Biochemist: One arginine stands out on the target, a conserved protein from Methanobacteriales: it sits on a strand and meets polar, charged and aromatic binder side chains. Here are the sequences.

Target: MEKKILTIVVTEGPYRYQYADIAFEMAESAIKNGYDVRIFLYMDGTHIPKRNQAPQSFPNSAERLRSLVKKGVKVTSCIRCSTARGYTCSERPYIRGVEIKSVYDLGEWVKDSHRVITLGC

Starting minibinder, 69 residues: QSMEEEIIRLVMRSVSTKNKNEPPKTVTIESPSSELENNPEYIKKLGRAFVLLFMGSTEEEVREAVRKP

Predicted starting complex, target first:
């Protein structure tokens, strides 16, 4: 029996309104409930997997995301959004396991998914 | 000057990609900024409650799950 795929699109950056942390908790709960989870990072969400973050009073967003990657969550950051924010000009901008792809790749995930959830406006 | 607590509107949109007869769902939760910033257990509650919407819970049940202590 194939697992249902849930794609979560996150458009807000880490640490502001905690959408990233909400997305992480959604992903954890969905995994426990038998879903395959994919996360697509769009707009300011492309800051979430940045290496070398050092929050003082928040969980580290990149470390939380890395934990999900290790549990099998597929994570893609939008190439146009990442480029605009300077992430495609450095050698290793993101934690391991985060791919940089386009909205066309999101379109393929939508076709594969049972449900698509967008966090943020 | 008095201290004012900011209310943050959290928006989640959900669509089924396999059932074209299911209308899109939008859930908006108003949360005090202090809860979002200072209460990790509230964040966990929000994450779990939002997932429940797609496993058969009604919008009202989700909102109630968020309001409970």
């Amino acid at each position: 029996m194939e697992k249902k795929i849930l794609t979560i699109v996150v458009t807000e950056g880490p640490y502001r309104y905690q959408y990233a942390d909400i997305a992480f908790e959604m992903a954890e709960s969905a995994i426990k409930n038998g879903y395959d989870v994919r996360i697509f990072l769009y707009m300011d969400g492309t800051h979430i997997p940045k290496r070398n973050q050092a929050p003082q009073s928040f969980p580290n967003s990149a470390e939380r995301l890395r934990s999900l990657v290790k549990k099998g969550v597929k994570v893609t950051s939008c190439i146009r959004c990442s480029t605009a924010r300077g992430y495609t000009c450095s050698e290793r901008p993101y934690i391991r396991g985060v791919e940089i792809k386009s909205v066309y790749d999101l379109g393929e995930w939508v076709k594969d998914s049972h449900r698509v959830i967008t966090l943020g406006c | 000057q008095s201290m004012e607590e900011e209310i943050i509107r959290l928006v989640m949109r959900s669509v089924s990609t396999k059932n074209k007869n299911e209308p899109p769902k939008t859930v908006t939760i108003e949360s005090p900024s202090s809860e979002l910033e200072n209460n990790p257990e509230y964040i966990k509650k929000l994450g779990r409650a939002f997932v429940l919407l797609f496993m058969g819970s009604t919008e009202e049940e989700v909102r109630e799950a968020v309001r409970k202590p």

Structural biologist: All the structures and binding effects here are computed rather than measured, so they may be mistaken. Each candidate is compared with the parent, the best design up to that point.

Biochemist: What does valine 51 to leucine do, in the binder's second helix?

Structural biologist: Val51 rests against the target's Met26 and Ser29. The mutation is predicted to strengthen binding, and this candidate becomes the parent. Leucine keeps both contacts and adds the target's Ala30, so its longer side chain probably fills the space between the helices better.

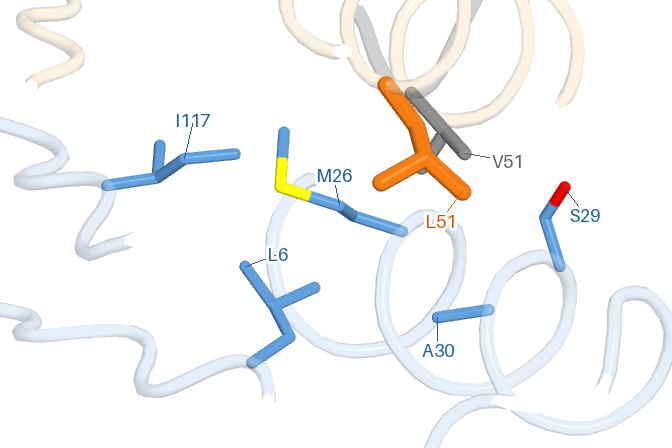
Valine 51 to leucine near target Met26, Ser29 and Ala30, with the old side chain gray, the new one orange and target residues blue. Throughout, dashed lines are the polar contacts of just the one model drawn; only those that persist from model to model count as bonds in the text.

Biochemist: And isoleucine 43 to serine, in the same helix?

Structural biologist: Ile43 touches the target's Asp21 and Ile22. Serine is predicted to weaken binding greatly. No reliable pose emerges, but a small polar group presumably cannot replace that hydrophobic cover.

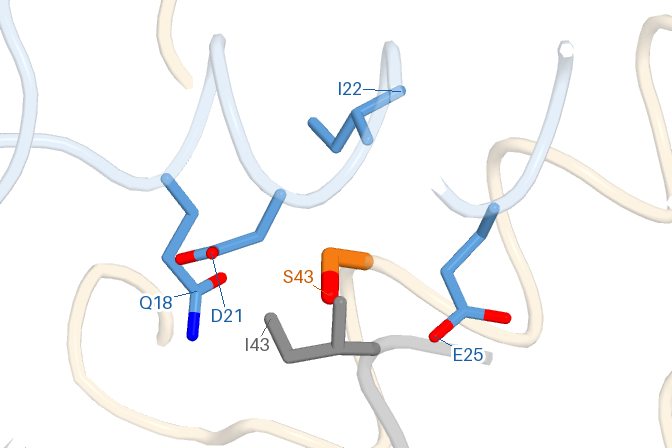
Isoleucine 43 to serine, beside target Asp21 and Ile22.

Biochemist: What about lysine 18 to proline, in the loop after the binder's first strand?

Structural biologist: Lys18 hydrogen-bonds to the backbone of the target's Lys111 and leans on its His114. Predicted binding is much weaker, and the binder's placement becomes uncertain. Proline lacks lysine's hydrogen-bond donors and may also bend the loop unfavorably.

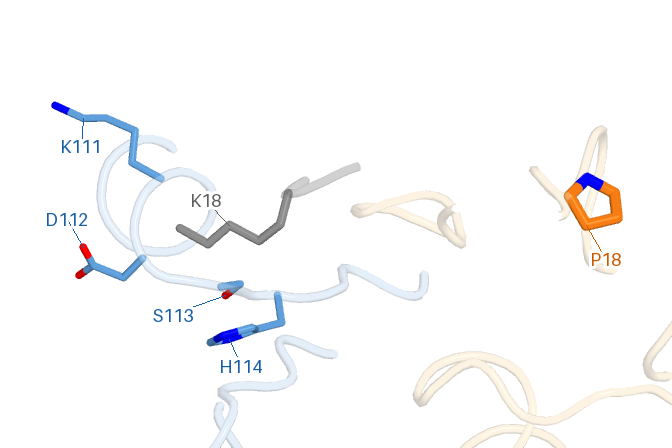
Lysine 18 to proline, overlaid on the parent's pose near target Lys111 and His114.

Biochemist: Next door, threonine 17 to serine?

Structural biologist: Thr17 hydrogen-bonds to the target backbone at Ser113 and His114. This is predicted to weaken binding sharply. The binder shifts, leaving Ser17 without a lasting contact. Since serine keeps the hydroxyl, threonine's methyl may be what holds it in position.

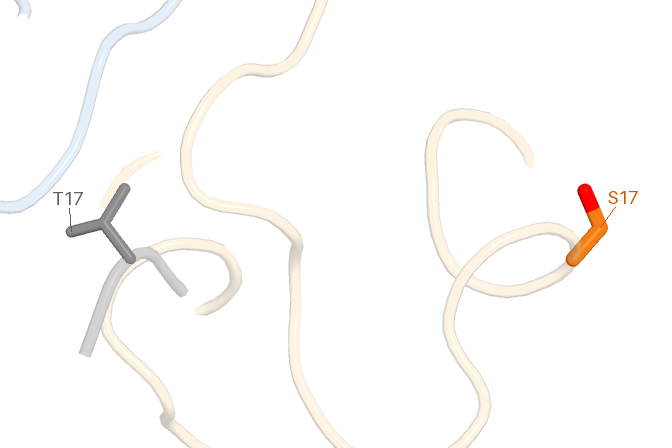
Threonine 17 to serine, with the parent overlaid on the new pose and no target residue close enough to draw.

Biochemist: How does valine 11 to isoleucine fare, in the first strand?

Structural biologist: Val11 makes backbone hydrogen bonds with the target's Tyr19 and Gly120 and touches its Cys121. The prediction is a large loss of binding. There is no dependable pose to inspect, though the extra carbon might crowd the strand pairing.

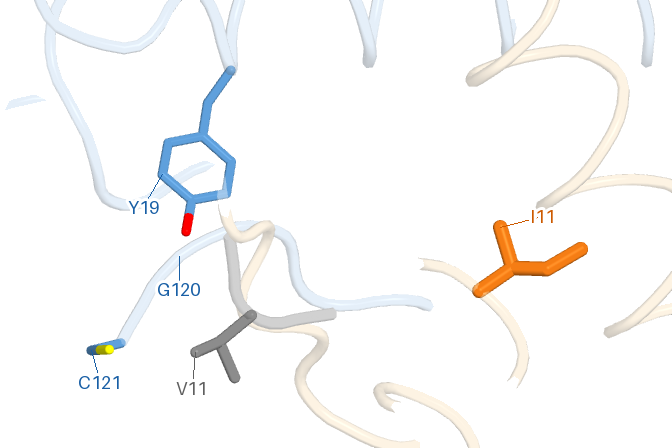
Valine 11 to isoleucine, overlaid on the parent's pose by target Tyr19, Gly120 and Cys121.

Biochemist: And isoleucine 8 to alanine?

Structural biologist: Ile8, on that same strand, lies against the target's Tyr17. Alanine is expected to weaken binding severely. The complex has no clear arrangement, and a lone methyl is probably too short to cover the ring.

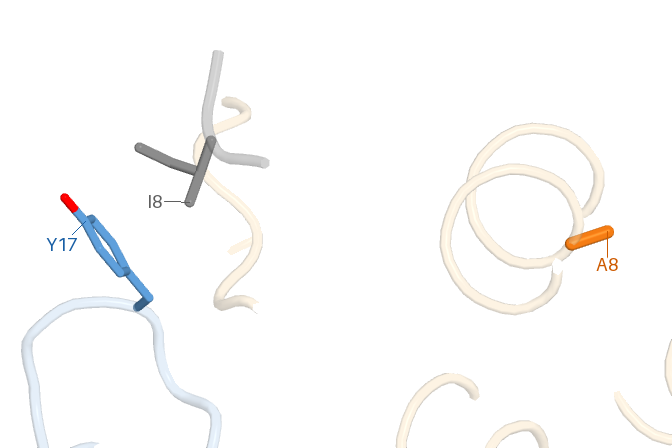
Isoleucine 8 to alanine, overlaid on the parent's pose beside target Tyr17.

Biochemist: What happens with leucine 10 to methionine?

Structural biologist: Leu10 contacts the target's Tyr19 from the first strand. Methionine is predicted to weaken binding. It finds no stable partner, and the binder moves so that its Lys25 pairs with the target's Val116 backbone. Leucine's branched shape may seat the strand better than a flexible chain does.

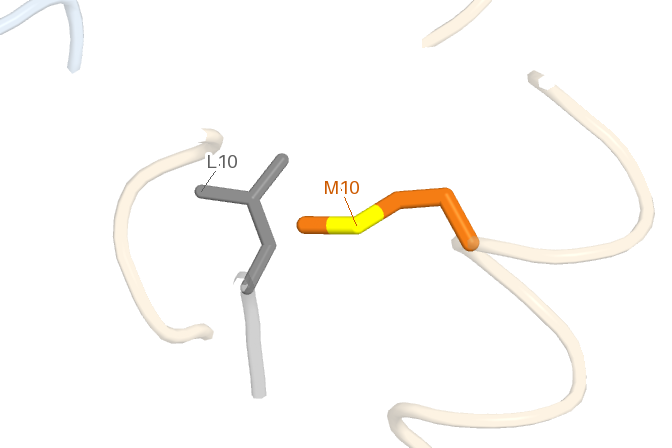
Leucine 10 to methionine, with the parent overlaid on the new pose and no target residue within drawing range.

Biochemist: Back in the loop, threonine 17 to aspartate?

Structural biologist: The parent's threonine holds the backbone of target Ser113 and His114. With aspartate, modelled binding falls steeply, and no pose is convincing. Taken with serine, this suggests that polarity alone is insufficient and threonine's shape matters.

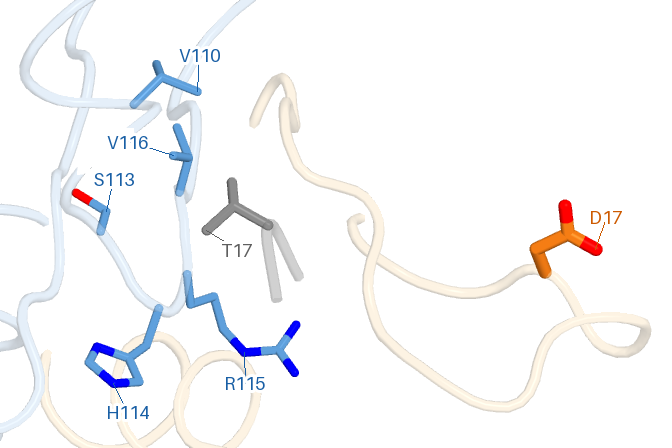
Threonine 17 to aspartate, overlaid on the parent's pose near target Val110, Ser113 and His114.

Biochemist: What of phenylalanine 54 to tyrosine, in the second helix?

Structural biologist: Phe54 sits against the target's Ile117 and that distinctive arginine, Arg115, with which it also makes a backbone hydrogen bond. The mutation is predicted to weaken binding. Tyrosine keeps Arg115 but trades Ile117 for the target's Leu6 and Tyr35. The added hydroxyl may make the ring harder to accommodate.

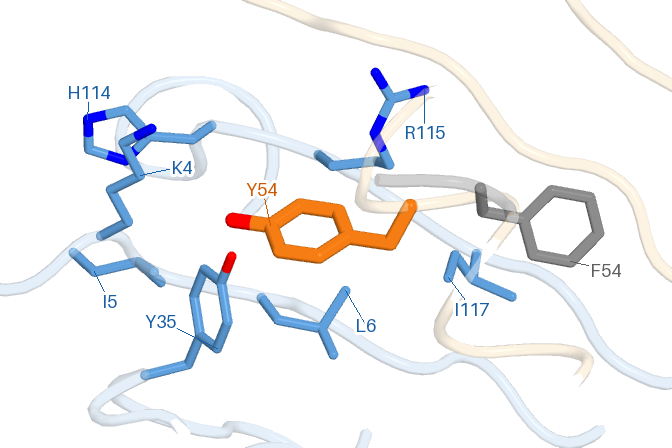
Phenylalanine 54 to tyrosine, among target Leu6, Tyr35, Arg115 and Ile117.

Biochemist: And leucine 51 to asparagine?

Structural biologist: Leu51 covers the target's Met26, Ser29 and Ala30. Far weaker binding is predicted, with no trustworthy placement. Asparagine is roughly leucine's size, so burying its polar amide is the likely problem.

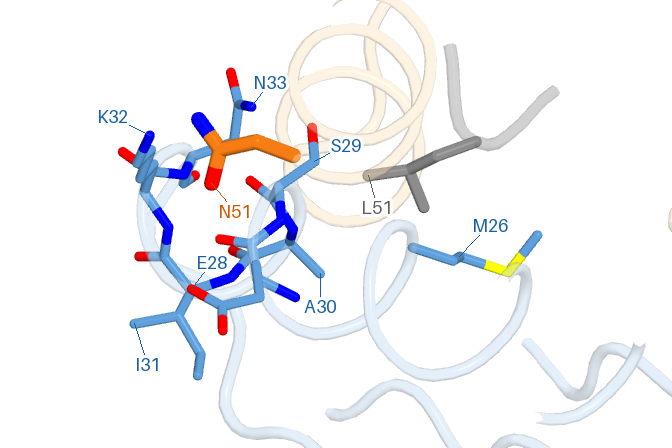
Leucine 51 to asparagine, overlaid on the parent's pose by target Met26, Ser29 and Ala30.

Biochemist: How about arginine 13 to alanine, in the first strand?

Structural biologist: Arg13 pairs with the target's Thr118, backbone to backbone. Alanine is predicted to weaken binding greatly, and the pose is unresolved. The contacts don't explain this, because alanine could make the same bond.

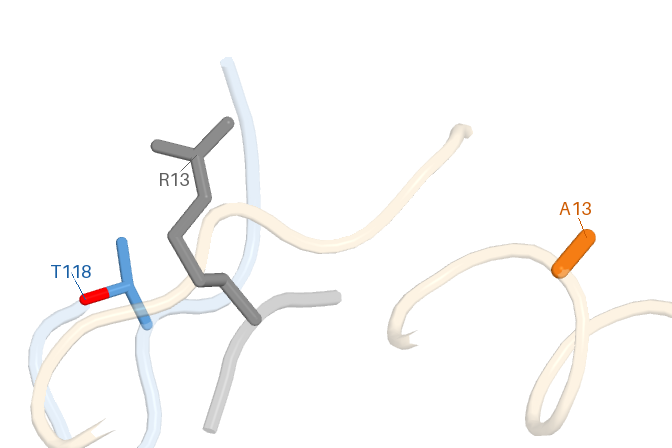
Arginine 13 to alanine, overlaid on the parent's pose beside target Thr118.

Biochemist: What does phenylalanine 54 to valine do?

Structural biologist: The parent's ring lies against target Arg115 and Ile117. Valine is predicted to strengthen binding greatly, and it joins Leu51 in the new parent. It touches the target's Leu6, Tyr35 and Arg115, while binder Met12, Thr17 and Ile43 gain target Met26, Val116 and Gln18, respectively. Tyrosine reaches the same neighbors as valine, so size probably makes the difference: a compact hydrophobic group may let the surrounding interface settle closer.

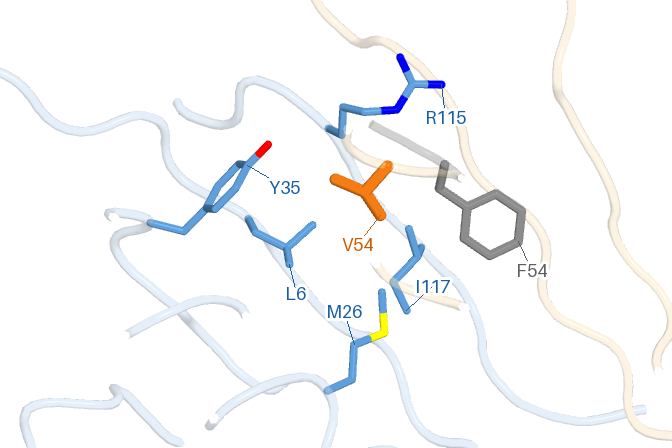
Phenylalanine 54 to valine, among target Leu6, Tyr35 and Arg115.

Biochemist: And leucine 10 to methionine on this parent?

Structural biologist: Here Leu10 touches both Tyr19 and Ile22 of the target. Predicted binding drops again, this time by a lot. The binder shifts, Met10 has no persistent contact, and binder Val11 loses its hydrogen bonds, again suggesting that leucine helps seat the strand.

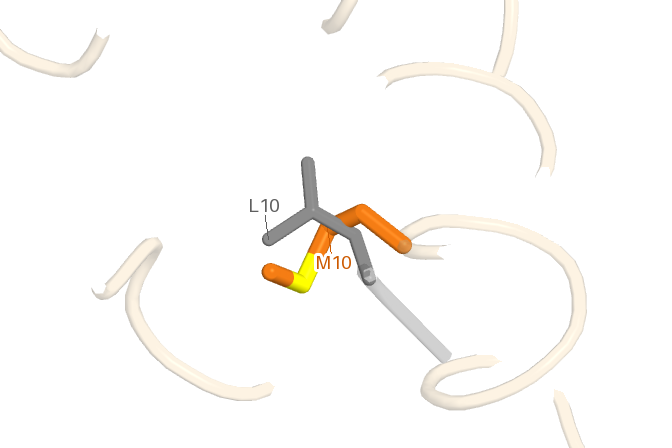
Leucine 10 to methionine, with the Val54 parent overlaid on the new pose and no target residue near enough to show.

Biochemist: What about leucine 51 to alanine?

Structural biologist: Leu51 now spans the target's Met26, Ser29, Ala30 and Asn33. Shortening it is predicted to weaken binding. Alanine retains only Met26, which fits a position that favors both hydrophobicity and reach.

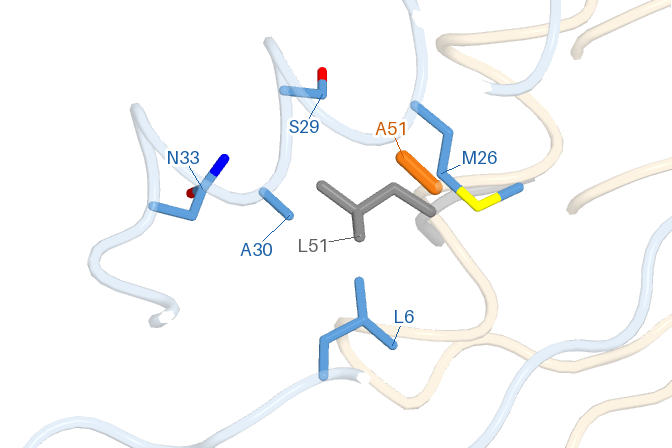
Leucine 51 to alanine, facing target Met26, Ser29, Ala30 and Asn33.

Biochemist: And arginine 13 to lysine?

Structural biologist: Arg13 has its backbone bond to target Thr118. This candidate is expected to bind far more weakly. The pose changes, Lys13 has no regular partner, and binder Ile8 and Leu10 lose their packing. Positive charge alone seems insufficient, though the contacts don't reveal what arginine offers over lysine or alanine.

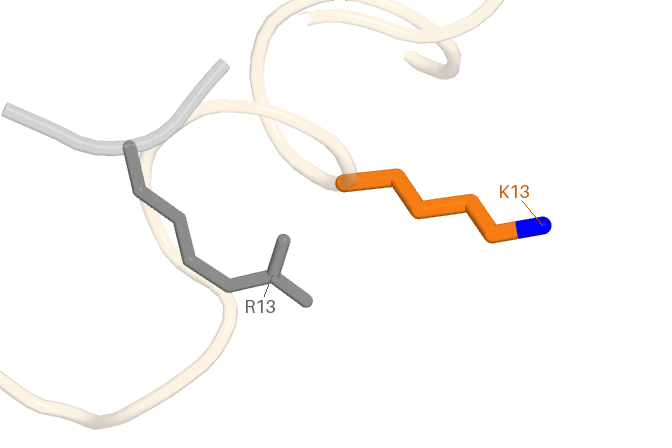
Arginine 13 to lysine, with the parent overlaid on the new pose and no target residue close enough to draw.

Biochemist: What happens with serine 33 to arginine, in the binder's first helix?

Structural biologist: Ser33 makes no consistent contact with the target. Arginine is predicted to strengthen binding and is carried forward. It hydrogen-bonds to the backbone of target Arg16 and lies against target Tyr17. Binder Glu37 also gains target Phe58, although Thr17 and Ile43 of the binder give up their packing with target Val116 and Gln18. Arginine's length probably bridges a gap that serine cannot.

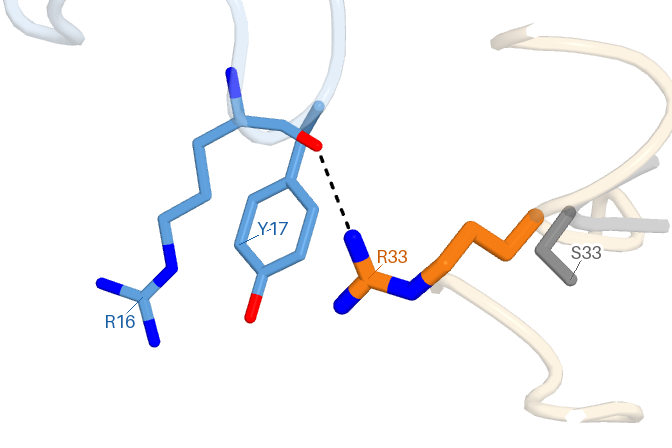
Serine 33 to arginine, beside target Arg16 and Tyr17.

Biochemist: Which candidate is best overall?

Structural biologist: The one combining Arg33, Leu51 and Val54. It is predicted to bind much more strongly than the starting design, with a confidently modelled interface.

Its sequence: QSMEEEIIRLVMRSVSTKNKNEPPKTVTIESPRSELENNPEYIKKLGRAFLLLVMGSTEEEVREAVRKP

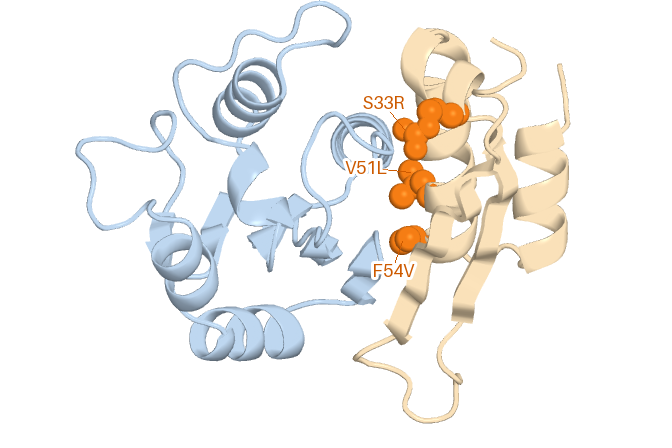
The whole final complex, with the target pale blue, the binder pale orange and binder Arg33, Leu51 and Val54 as orange spheres.

Biochemist: So what does this target want from a binder?

Structural biologist: The predictions favor a strand that pairs with the target's Val116, Thr118 and Gly120 through binder Val15, Arg13 and Val11. Alongside, the binder's branched hydrophobic Ile8 and Leu10 cover target Tyr17, Tyr19 and Ile22, and its Thr17 and Lys18 hydrogen-bond to a target loop. Even conservative swaps at binder positions 10, 11, 13 and 17 are disfavored, as are alanine at 8 and proline at 18.

On the binder's second helix, they favor hydrophobic side chains sized to each spot: isoleucine at 43, leucine at 51 and compact valine at 54, beside the target's Arg115. Arginine at binder position 33 extends the interface to the target's Arg16. They argue against serine at 43, a short or polar residue at 51, and an aromatic ring at 54.